# Mutating a minibinder against molybdenum cofactor guanylyltransferase

Our starting design is a 64-residue helical minibinder, and its target is a Clostridium molybdenum cofactor guanylyltransferase.

Target: MINKTLAILAGGKSSRMNYNNKALLSYKEKKFIEHIIEAGKEYKEIIIVSNNIEEYKDFNVRVVKDIYKGNGPLSGIHSALINSSTDKVLCVACDMPLITKNTLNIIGNHSEEYDVLVPKVNEKMQPLCSIYSKKIVTKLEEAIRKNNNKLQLLIKSLNFKVIEGDCKNKFIERDFSNINTEKEYRELEDV

Starting binder: MSEQFETLLERLLEELKSDEFFAFMQTDEFAELYIAFFDSRDDPDANRAAFERIEEAFARFLAQ

The two are predicted to dock like this:
Amino acid sequence: MINKTLAILAGGKSSRMNYNNKALLSYKEKKFIEHIIEAGKEYKEIIIVSNNIEEYKDFNVRVVKDIYKGNGPLSGIHSALINSSTDKVLCVACDMPLITKNTLNIIGNHSEEYDVLVPKVNEKMQPLCSIYSKKIVTKLEEAIRKNNNKLQLLIKSLNFKVIEGDCKNKFIERDFSNINTEKEYRELEDV
Amino acid sequence: MSEQFETLLERLLEELKSDEFFAFMQTDEFAELYIAFFDSRDDPDANRAAFERIEEAFARFLAQ
């Protein structure tokens, strides 16, 4: 049991692909959101962040709304932190249906002290599959209120750590694939 | 950042242990009151009053 919350960011414009809710698209007979919920099953708590609570009522997890509307991923991360029962929250984008339990467990079991823990795969940071501490709530709110919506700049101003996996378990780049276009979705379905 | 604000925020977040407060947090009224609570963080009297408005609104929510 990982004493952290998994928060699935399913709100805003990034949750849509040609008017379809990406979180509710199917792959191998499960919805994207269901794949992500299953991958996080060792986390103490799982929540969904969305302003459309009704769309997610049937997944047996709490659904939480943004307090600060219209600030992209910052608003979703803020809602996840405020509504979580744990100090640390892994925030994952709903367009990552290939994320695995092994990957989320490596990240969630990392023991260093941090305000933000960011996976890095093939030289690319993954801030939308990262752990955020409740300690950052006030700084996050300050950024939102100033319309400073650049997540990576905010992270760099905090006590952040980068994780590249460990000697036994490496991060697989495919796990962090974002499915954002109809072409990408069709390629996924044709496997 | 006011130590009072951080203390009041911690008290607010302890209410997350109740399903009723969690439901209240999803209302538009809570969002408005919370924003005012954050915005008053550097004025101790205004900040305390904003926190009390959240508590009063929750009491009304429970009475429904």
């Amino acid at each position: 049991m990982i004493n952290k919350t998994l928060a699935i960011l399913a709100g805003g414009k990034s949750s849509r692909m040609n008017y379809n809710n990406k979180a509710l698209l199917s792959y191998k007979e499960k919805k994207f959101i269901e794949h992500i919920i299953e991958a996080g099953k060792e986390y103490k708590e799982i929540i969904i962040v969305s302003n459309n609570i009704e769309e997610y009522k049937d997944f047996n997890v709490r659904v939480v709304k943004d307090i600060y509307k219209g600030n992209g991923p910052l608003s979703g991360i803020h809602s996840a932190l405020i509504n979580s029962s744990t100090d640390k929250v892994l925030c994952v984008a709903c367009d990552m249906p290939l994320i695995t339990k092994n990957t989320l467990n490596i990240i969630g079991n990392h023991s260093e002290e941090y305000d933000v823990l960011v996976p890095k795969v093939n030289e690319k940071m993954q801030p939308l599959c990262s752990i955020y501490s409740k300690k950052i709530v006030t700084k996050l709110e300050e950024a939102i209120r100033k319309n400073n919506n650049k997540l990576q700049l905010l992270i760099k101003s905090l006590n952040f750590k980068v994780i590249e996996g460990d000697c036994k378990n490496k991060f697989i780049e495919r796990d962090f694939s974002n499915i954002n276009t109809e072409k990408e979705y069709r390629e996924l379905e044709d496997v | 950042m006011s130590e009072q604000f951080e203390t009041l925020l911690e008290r607010l977040l302890e209410e997350l242990k109740s399903d009723e407060f969690f439901a209240f947090m999803q209302t538009d009224e809570f969002a408005e009151l919370y924003i005012a609570f954050f915005d008053s963080r550097d004025d101790p009297d205004a900040n305390r009053a904003a926190f009390e408005r959240i508590e009063e609104a929750f009491a009304r929510f429970l009475a429904q």

The binder's second helix lies along the target loop carrying Arg62, Val64 and Lys65. Its third helix covers target Ile67 and Tyr68 and reaches a helix bearing Glu141 and Arg145, while its first touches target Ile82 and Thr138.

All structures and binding effects here are computed, not measured. Each mutant is built on the running best, initially the starting design, and compared with it.

## 1. M1R + L16M + Q26M + F30K

Binder Met1, Leu16 and Phe30 rest on target Thr138, Asn83 and Ile67, respectively. Binder Gln26 touches target Val64 and hydrogen-bonds to Asn83 and the Lys65 backbone.

In terms of predicted binding, this mutant is a big step backward, with no reliable placement on the target. Methionine cannot reproduce glutamine's hydrogen bonds, and lysine is a poor partner for isoleucine, so either may contribute.

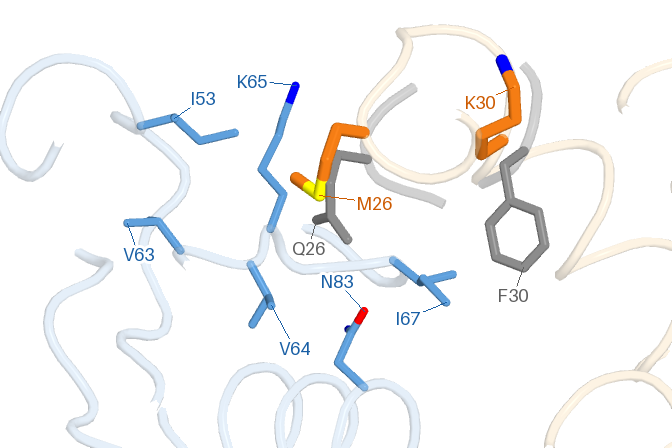
Q26M and F30K overlaid on the starting pose near target Val64, Lys65, Ile67 and Asn83, with old side chains gray, new ones orange and target residues blue. Only one of the repeated predictions is pictured each time, with dashes for its possible hydrogen bonds; the discussion ignores those that don't recur across predictions.

## 2. E6A + L13M + F22L + Y34W

Binder Glu6 hydrogen-bonds to target Thr138, Leu13 touches target Ile82, and Phe22 lies against target Arg62 and Val64. Binder Tyr34 contacts target Ile67 and hydrogen-bonds to Glu141.

If the binder takes on these mutations, its engagement will likely be severely impaired. The docking becomes uncertain, perhaps because tryptophan lacks the hydroxyl that suits target Glu141.

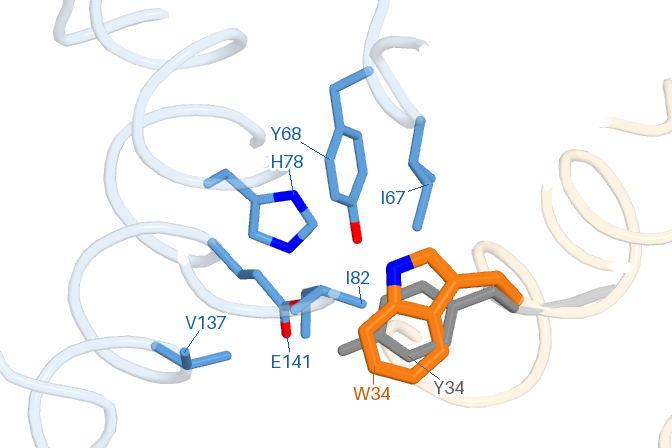
Y34W overlaid near target Ile67, His78 and Glu141.

## 3. F22W + Q26M

Binder Phe22 and Gln26 sit a helical turn apart, both against target Val64.

With this pair in place, predicted binding falls sharply and no clear pose emerges. A larger ring may crowd the target loop just as the glutamine's bonds disappear.

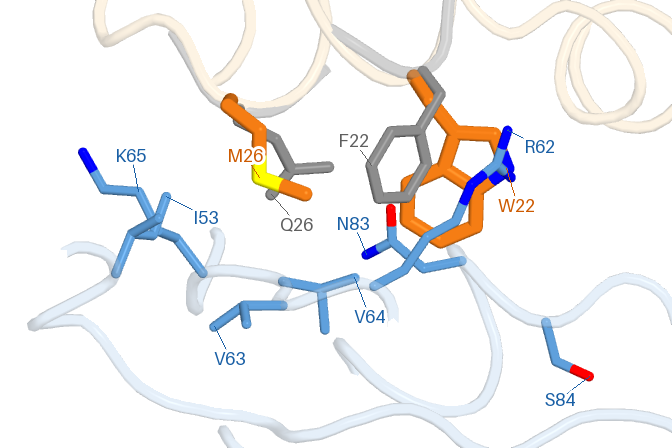
F22W and Q26M overlaid near target Arg62, Val64 and Asn83.

## 4. Q26M + A31I

The swap at binder Gln26 returns alongside one at Ala31, whose methyl group meets target Ile67.

For modelled binding, this is a major setback, leaving the pose unresolved. Isoleucine may not fit where alanine does, though the missing glutamine could suffice.

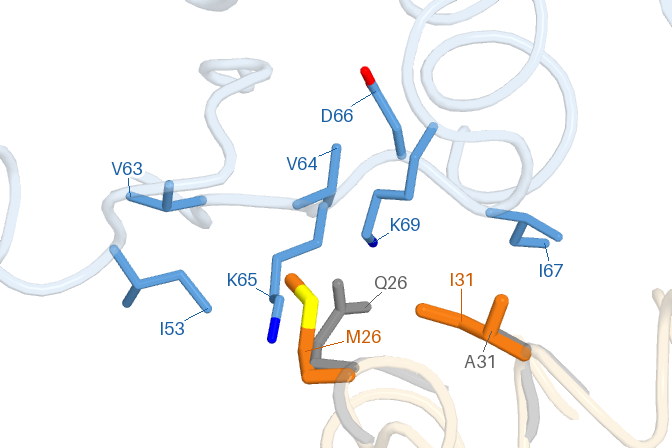
Q26M and A31I overlaid near target Val64, Lys65 and Ile67.

## 5. F22A + Q26E

These mutations remove the binder's ring from target Arg62 and Val64 and turn the nearby amide into an acid.

If the binder adopts both, engagement will likely suffer badly, and it finds no convincing position. Glutamate has glutamine's shape but cannot donate hydrogen bonds, which may compound the lost packing.

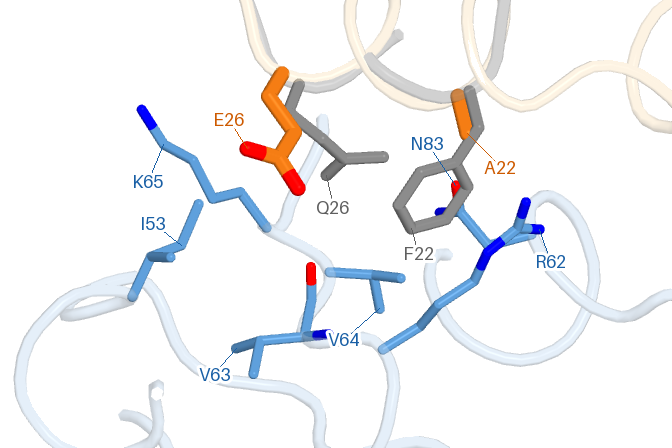
F22A and Q26E overlaid near target Arg62, Val64 and Lys65.

## 6. E6K + D28P

Binder Glu6 bonds to target Thr138, and Asp28, early in the third helix, forms a salt bridge with target Lys65.

With these mutations, computed binding drops steeply and the placement is unreliable. Proline cannot form that bridge and may distort the backbone.

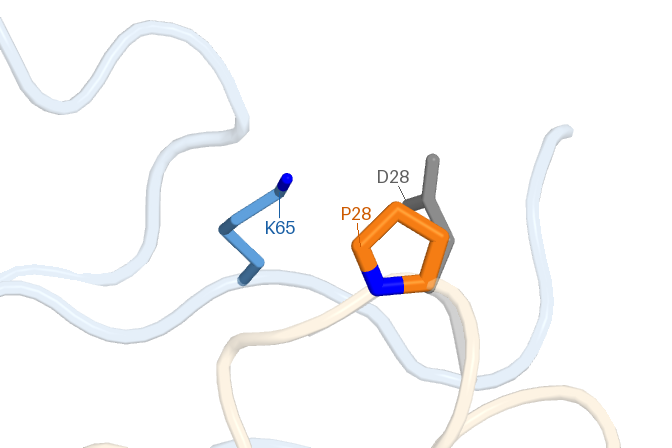
D28P overlaid beside target Lys65.

## 7. L9F + I35P

Binder Leu9 only grazes target Val137, while Ile35 nestles against target Ile67 and Tyr68.

In predicted binding, the mutant is a long way behind the running best, without a trustworthy pose. A mid-helix proline plausibly disrupts the binder's main contact surface.

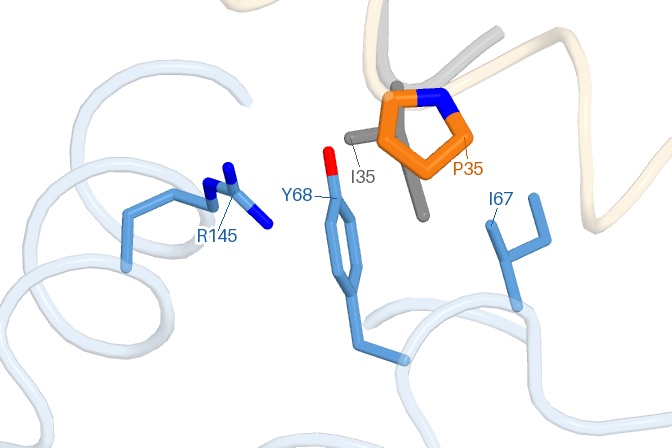
I35P near target Ile67, Tyr68 and Arg145.

## 8. E6T + M25S + Q26W + I35M

Binder Met25 leans on target Ile82. Glu6, Gln26 and Ile35 meet target Thr138, the Val64 loop and Tyr68, respectively.

Should the binder take all four, engagement will likely be greatly impaired. No dependable docking results, and tryptophan may be too bulky for the glutamine's niche.

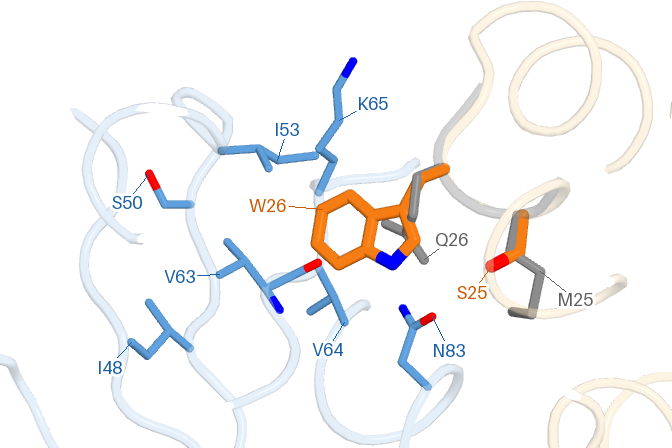
M25S and Q26W overlaid near target Val64, Lys65 and Asn83.

## 9. A23D + M25Q

Both sit in the binder's second helix, where Ala23 has no lasting target contact and Met25 touches target Ile82.

With this pair in place, predicted binding rises substantially, making this the running best. Binder Gln25 hydrogen-bonds to target Asn83, while Asp23 stays unengaged. Binder Tyr34 gains target His78 and Ile82, and Lys17 reaches target Ser85, although binder Leu16 leaves target Asn83 and Phe38 leaves target Thr138. The amide pairing is the likeliest explanation, but neither mutation is tested alone.

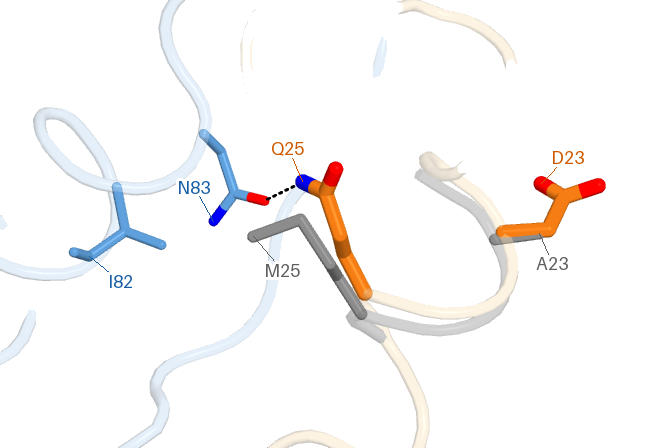
A23D and M25Q, with target Ile82 and Asn83.

## 10. K17Y + Q25S + A31Y + Y34R

Binder Lys17 touches target Ser85 and pairs with Asp87, and Gln25 bonds to target Asn83. Binder Ala31 and Tyr34 cover target Ile67, the tyrosine also reaching Tyr68, His78, Ile82 and Glu141.

In terms of predicted binding, this is a large step backward, with no settled pose. Arginine could pair with target Glu141 but probably cannot replace the ring's broad packing.

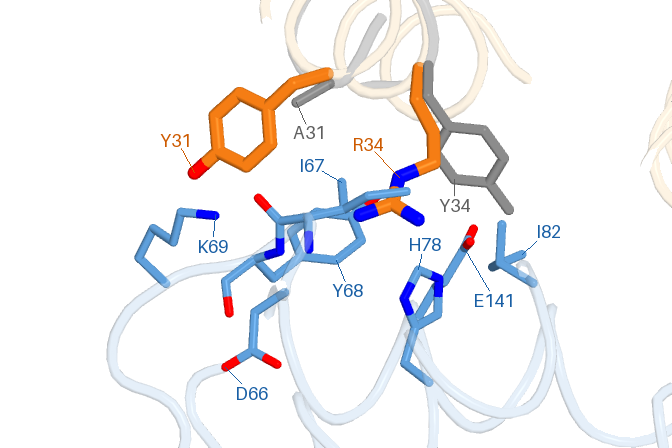
A31Y and Y34R overlaid near target Ile67, Ile82 and Glu141.

## 11. L16F + Q25N + A31R + F38G

Binder Leu16 brushes target Ile82, Gln25 holds target Asn83, and Ala31 meets target Ile67. Binder Phe38 spans target Glu141, Glu142 and Arg145.

If the binder takes these on, engagement will likely weaken drastically, and its position becomes uncertain. Asparagine may be too short, arginine too large, and glycine too flexible for the helix.

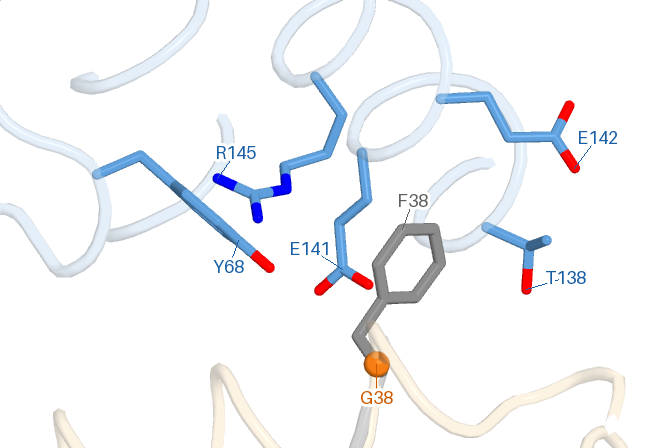
F38G overlaid near target Glu141, Glu142 and Arg145.

## 12. E6R + L9F + F38W + D39A

Binder Glu6 bonds to target Thr138, and Leu9 now rests on target Val137. Binder Phe38 lies over target Glu141, beside the salt bridge from Asp39 to target Arg145.

With these mutations, modelled binding falls. Binder Phe9 keeps target Val137, Trp38 touches target Thr138 and bonds to Glu141, and Tyr34 bonds to target His78. However, binder Arg6 disengages, Gln26 releases target Asn83, and Ala39 only skims target Arg145, which binder Arg41 approaches. Trading a salt bridge for like charges may outweigh the gains.

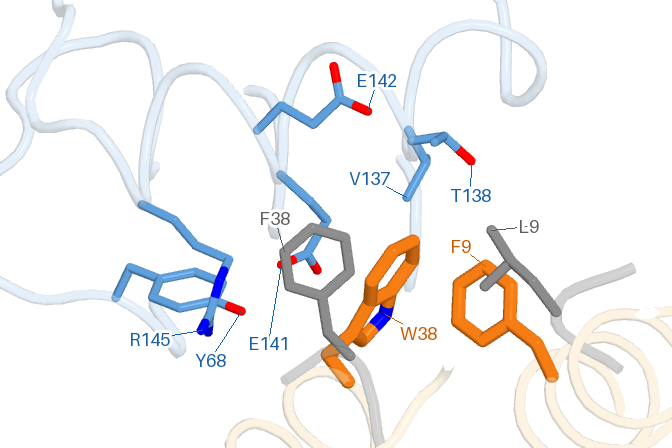
L9F and F38W near target Val137, Thr138 and Glu141.

## 13. L13A + L16G + F38I + F51L

Binder Leu13 and, faintly, Leu16 touch target Ile82. Binder Phe38 covers target Glu141, Glu142 and Arg145, while Phe51 makes no steady contact.

For predicted binding, this is an improvement, and it becomes the running best. Among the new residues only Ile38 engages, at target Glu141. Binder Met1 settles on target Ile82 and Val137 and bonds backbone to backbone with Lys134, while binder Lys17 loses target Ser85 and Tyr34 loses target His78 and Ile82. Smaller side chains may let the binder's N-terminus tuck in.

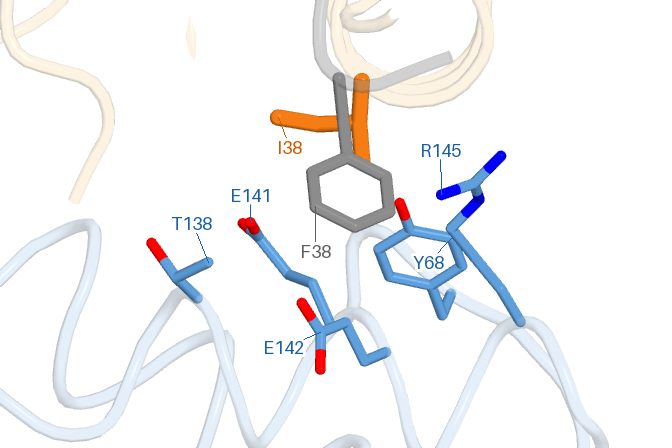
F38I near target Glu141, Glu142 and Arg145.

## 14. Q25R + A31G + Y34I + D39N

These alter the binder's bond to target Asn83, two contacts with target Ile67, its bond to target Glu141 and its bridge to target Arg145.

If the binder accepts them, engagement will likely be heavily impaired. No credible pose remains, perhaps because several anchors go at once.

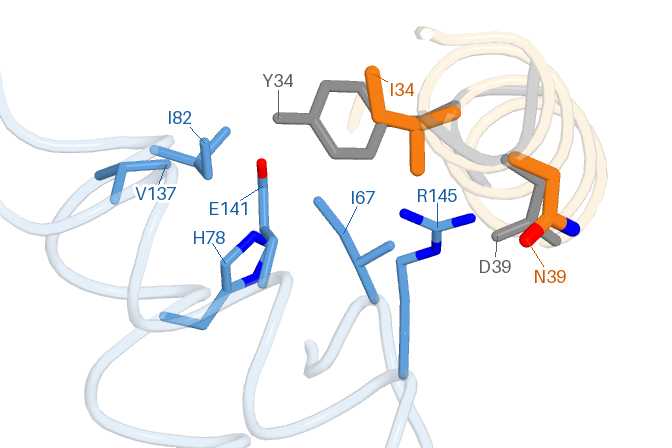
Y34I and D39N overlaid near target Ile67, Glu141 and Arg145.

## 15. E6K + L9K + S40T + R41K

Binder Glu6, Leu9 and Ser40 now have no steady target contact. Binder Arg41 pairs with target Glu142, close to the like-charged Arg145.

With these four in place, predicted binding rises, and they carry forward. Binder Lys9 hydrogen-bonds to the target's Ile82 backbone, despite nearby Lys134, and binder Tyr34 regains target Ile82. Lys41 keeps the arginine's contacts, while Lys6 and Thr40 stay free. The new bond may explain the gain, and E6K is evidently tolerable in this setting.

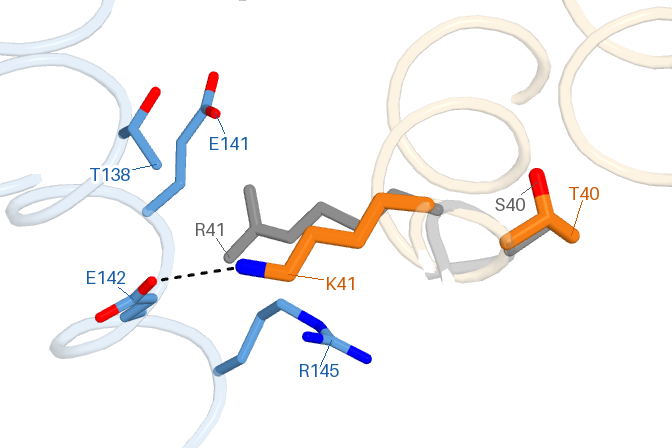
S40T and R41K near target Glu142 and Arg145.

## 16. F5E + I35A + I38Y + D39Q

Binder Phe5 grazes target Ile82. Binder Ile35 holds target Ile67 and Tyr68, Ile38 touches target Glu141, and Asp39 pairs with target Arg145.

In computed binding, this is a large step backward. The binder docks differently, with Tyr38 on target Lys44, Glu45 and Ile46, Gln39 on target Lys44, Ala35 brushing target Glu45, and Glu5 free. Weakened third-helix anchors probably release it from the original site.

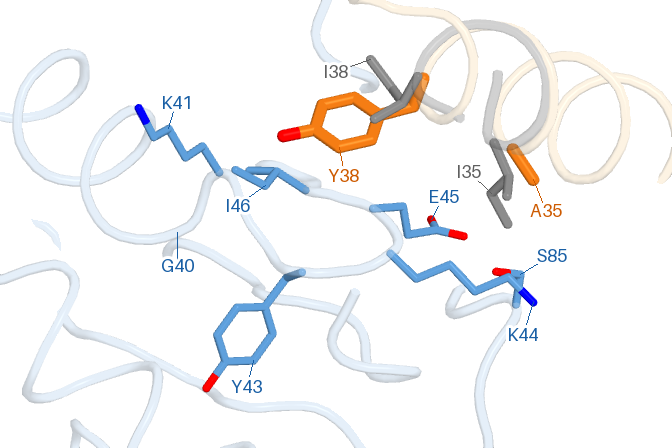
I35A and I38Y near target Lys44, Glu45 and Ile46, with the earlier binder overlaid.

## 17. M1Y + Q26L

Binder Met1 contacts target Ile82, Lys134 and Val137. Binder Gln26 still touches target Val64 and bonds to Asn83 and the Lys65 backbone.

If the binder takes on this pair, engagement will likely be much impaired. Tyr1 keeps the packing, but its backbone bond moves from target Lys134 to Thr138. Leu26 keeps target Val64 and reaches Lys65 through its own backbone, but loses Asn83. The missing amide is a plausible cause, consistent with every other replacement of Gln26.

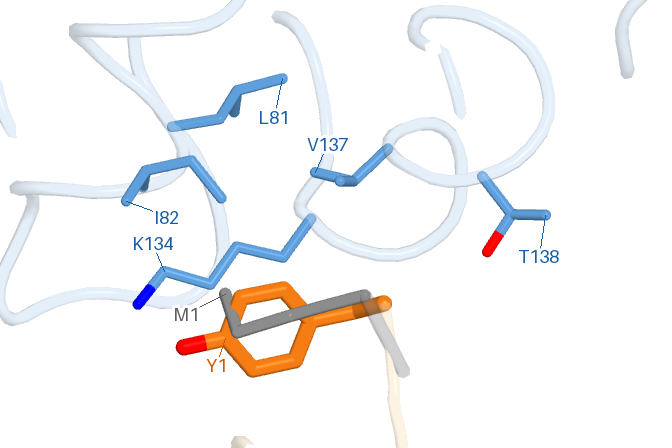
M1Y near target Ile82, Lys134, Val137 and Thr138.

## The final design

Mutant 15, which inherits mutants 9 and 13, is best overall, with a confidently modelled interface and far better predicted binding than the start.

Final binder: MSEQFKTLKERLAEEGKSDEFFDFQQTDEFAELYIAFIDTKDDPDANRAALERIEEAFARFLAQ

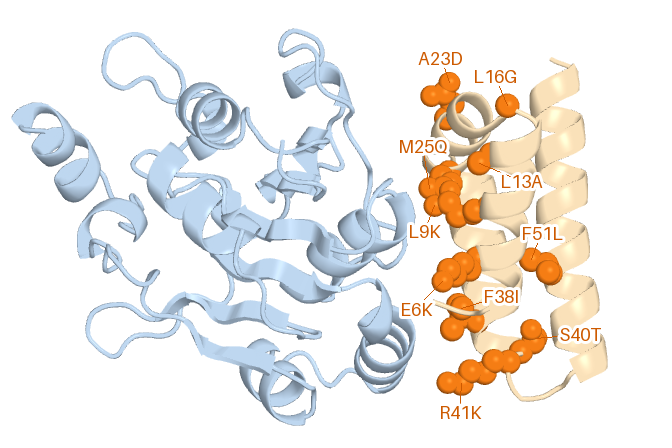
The final complex, with the target pale blue, the binder pale orange and side chains changed from the start as orange spheres.

## What this target wants

Because mutations always come in groups, each preference is an inference. The predictions favor glutamines at binder positions 25 and 26, both bonding to target Asn83, with Phe22 against target Arg62 and Val64. Around target Ile67, they favor the binder's aromatic Phe30, small Ala31, hydrophobic Ile35 and Tyr34, whose hydroxyl can reach target Glu141.

At the edges, the favored design pairs binder Asp19, Asp28, Asp39 and Lys41 with target Arg62, Lys65, Arg145 and Glu142, respectively. Binder Met1 and Lys9 engage target Ile82, and a compact isoleucine serves at binder position 38.

The predictions argue against replacing binder Gln26 or Tyr34, enlarging Ala31, neutralizing Asp39, or putting proline or glycine into the third helix.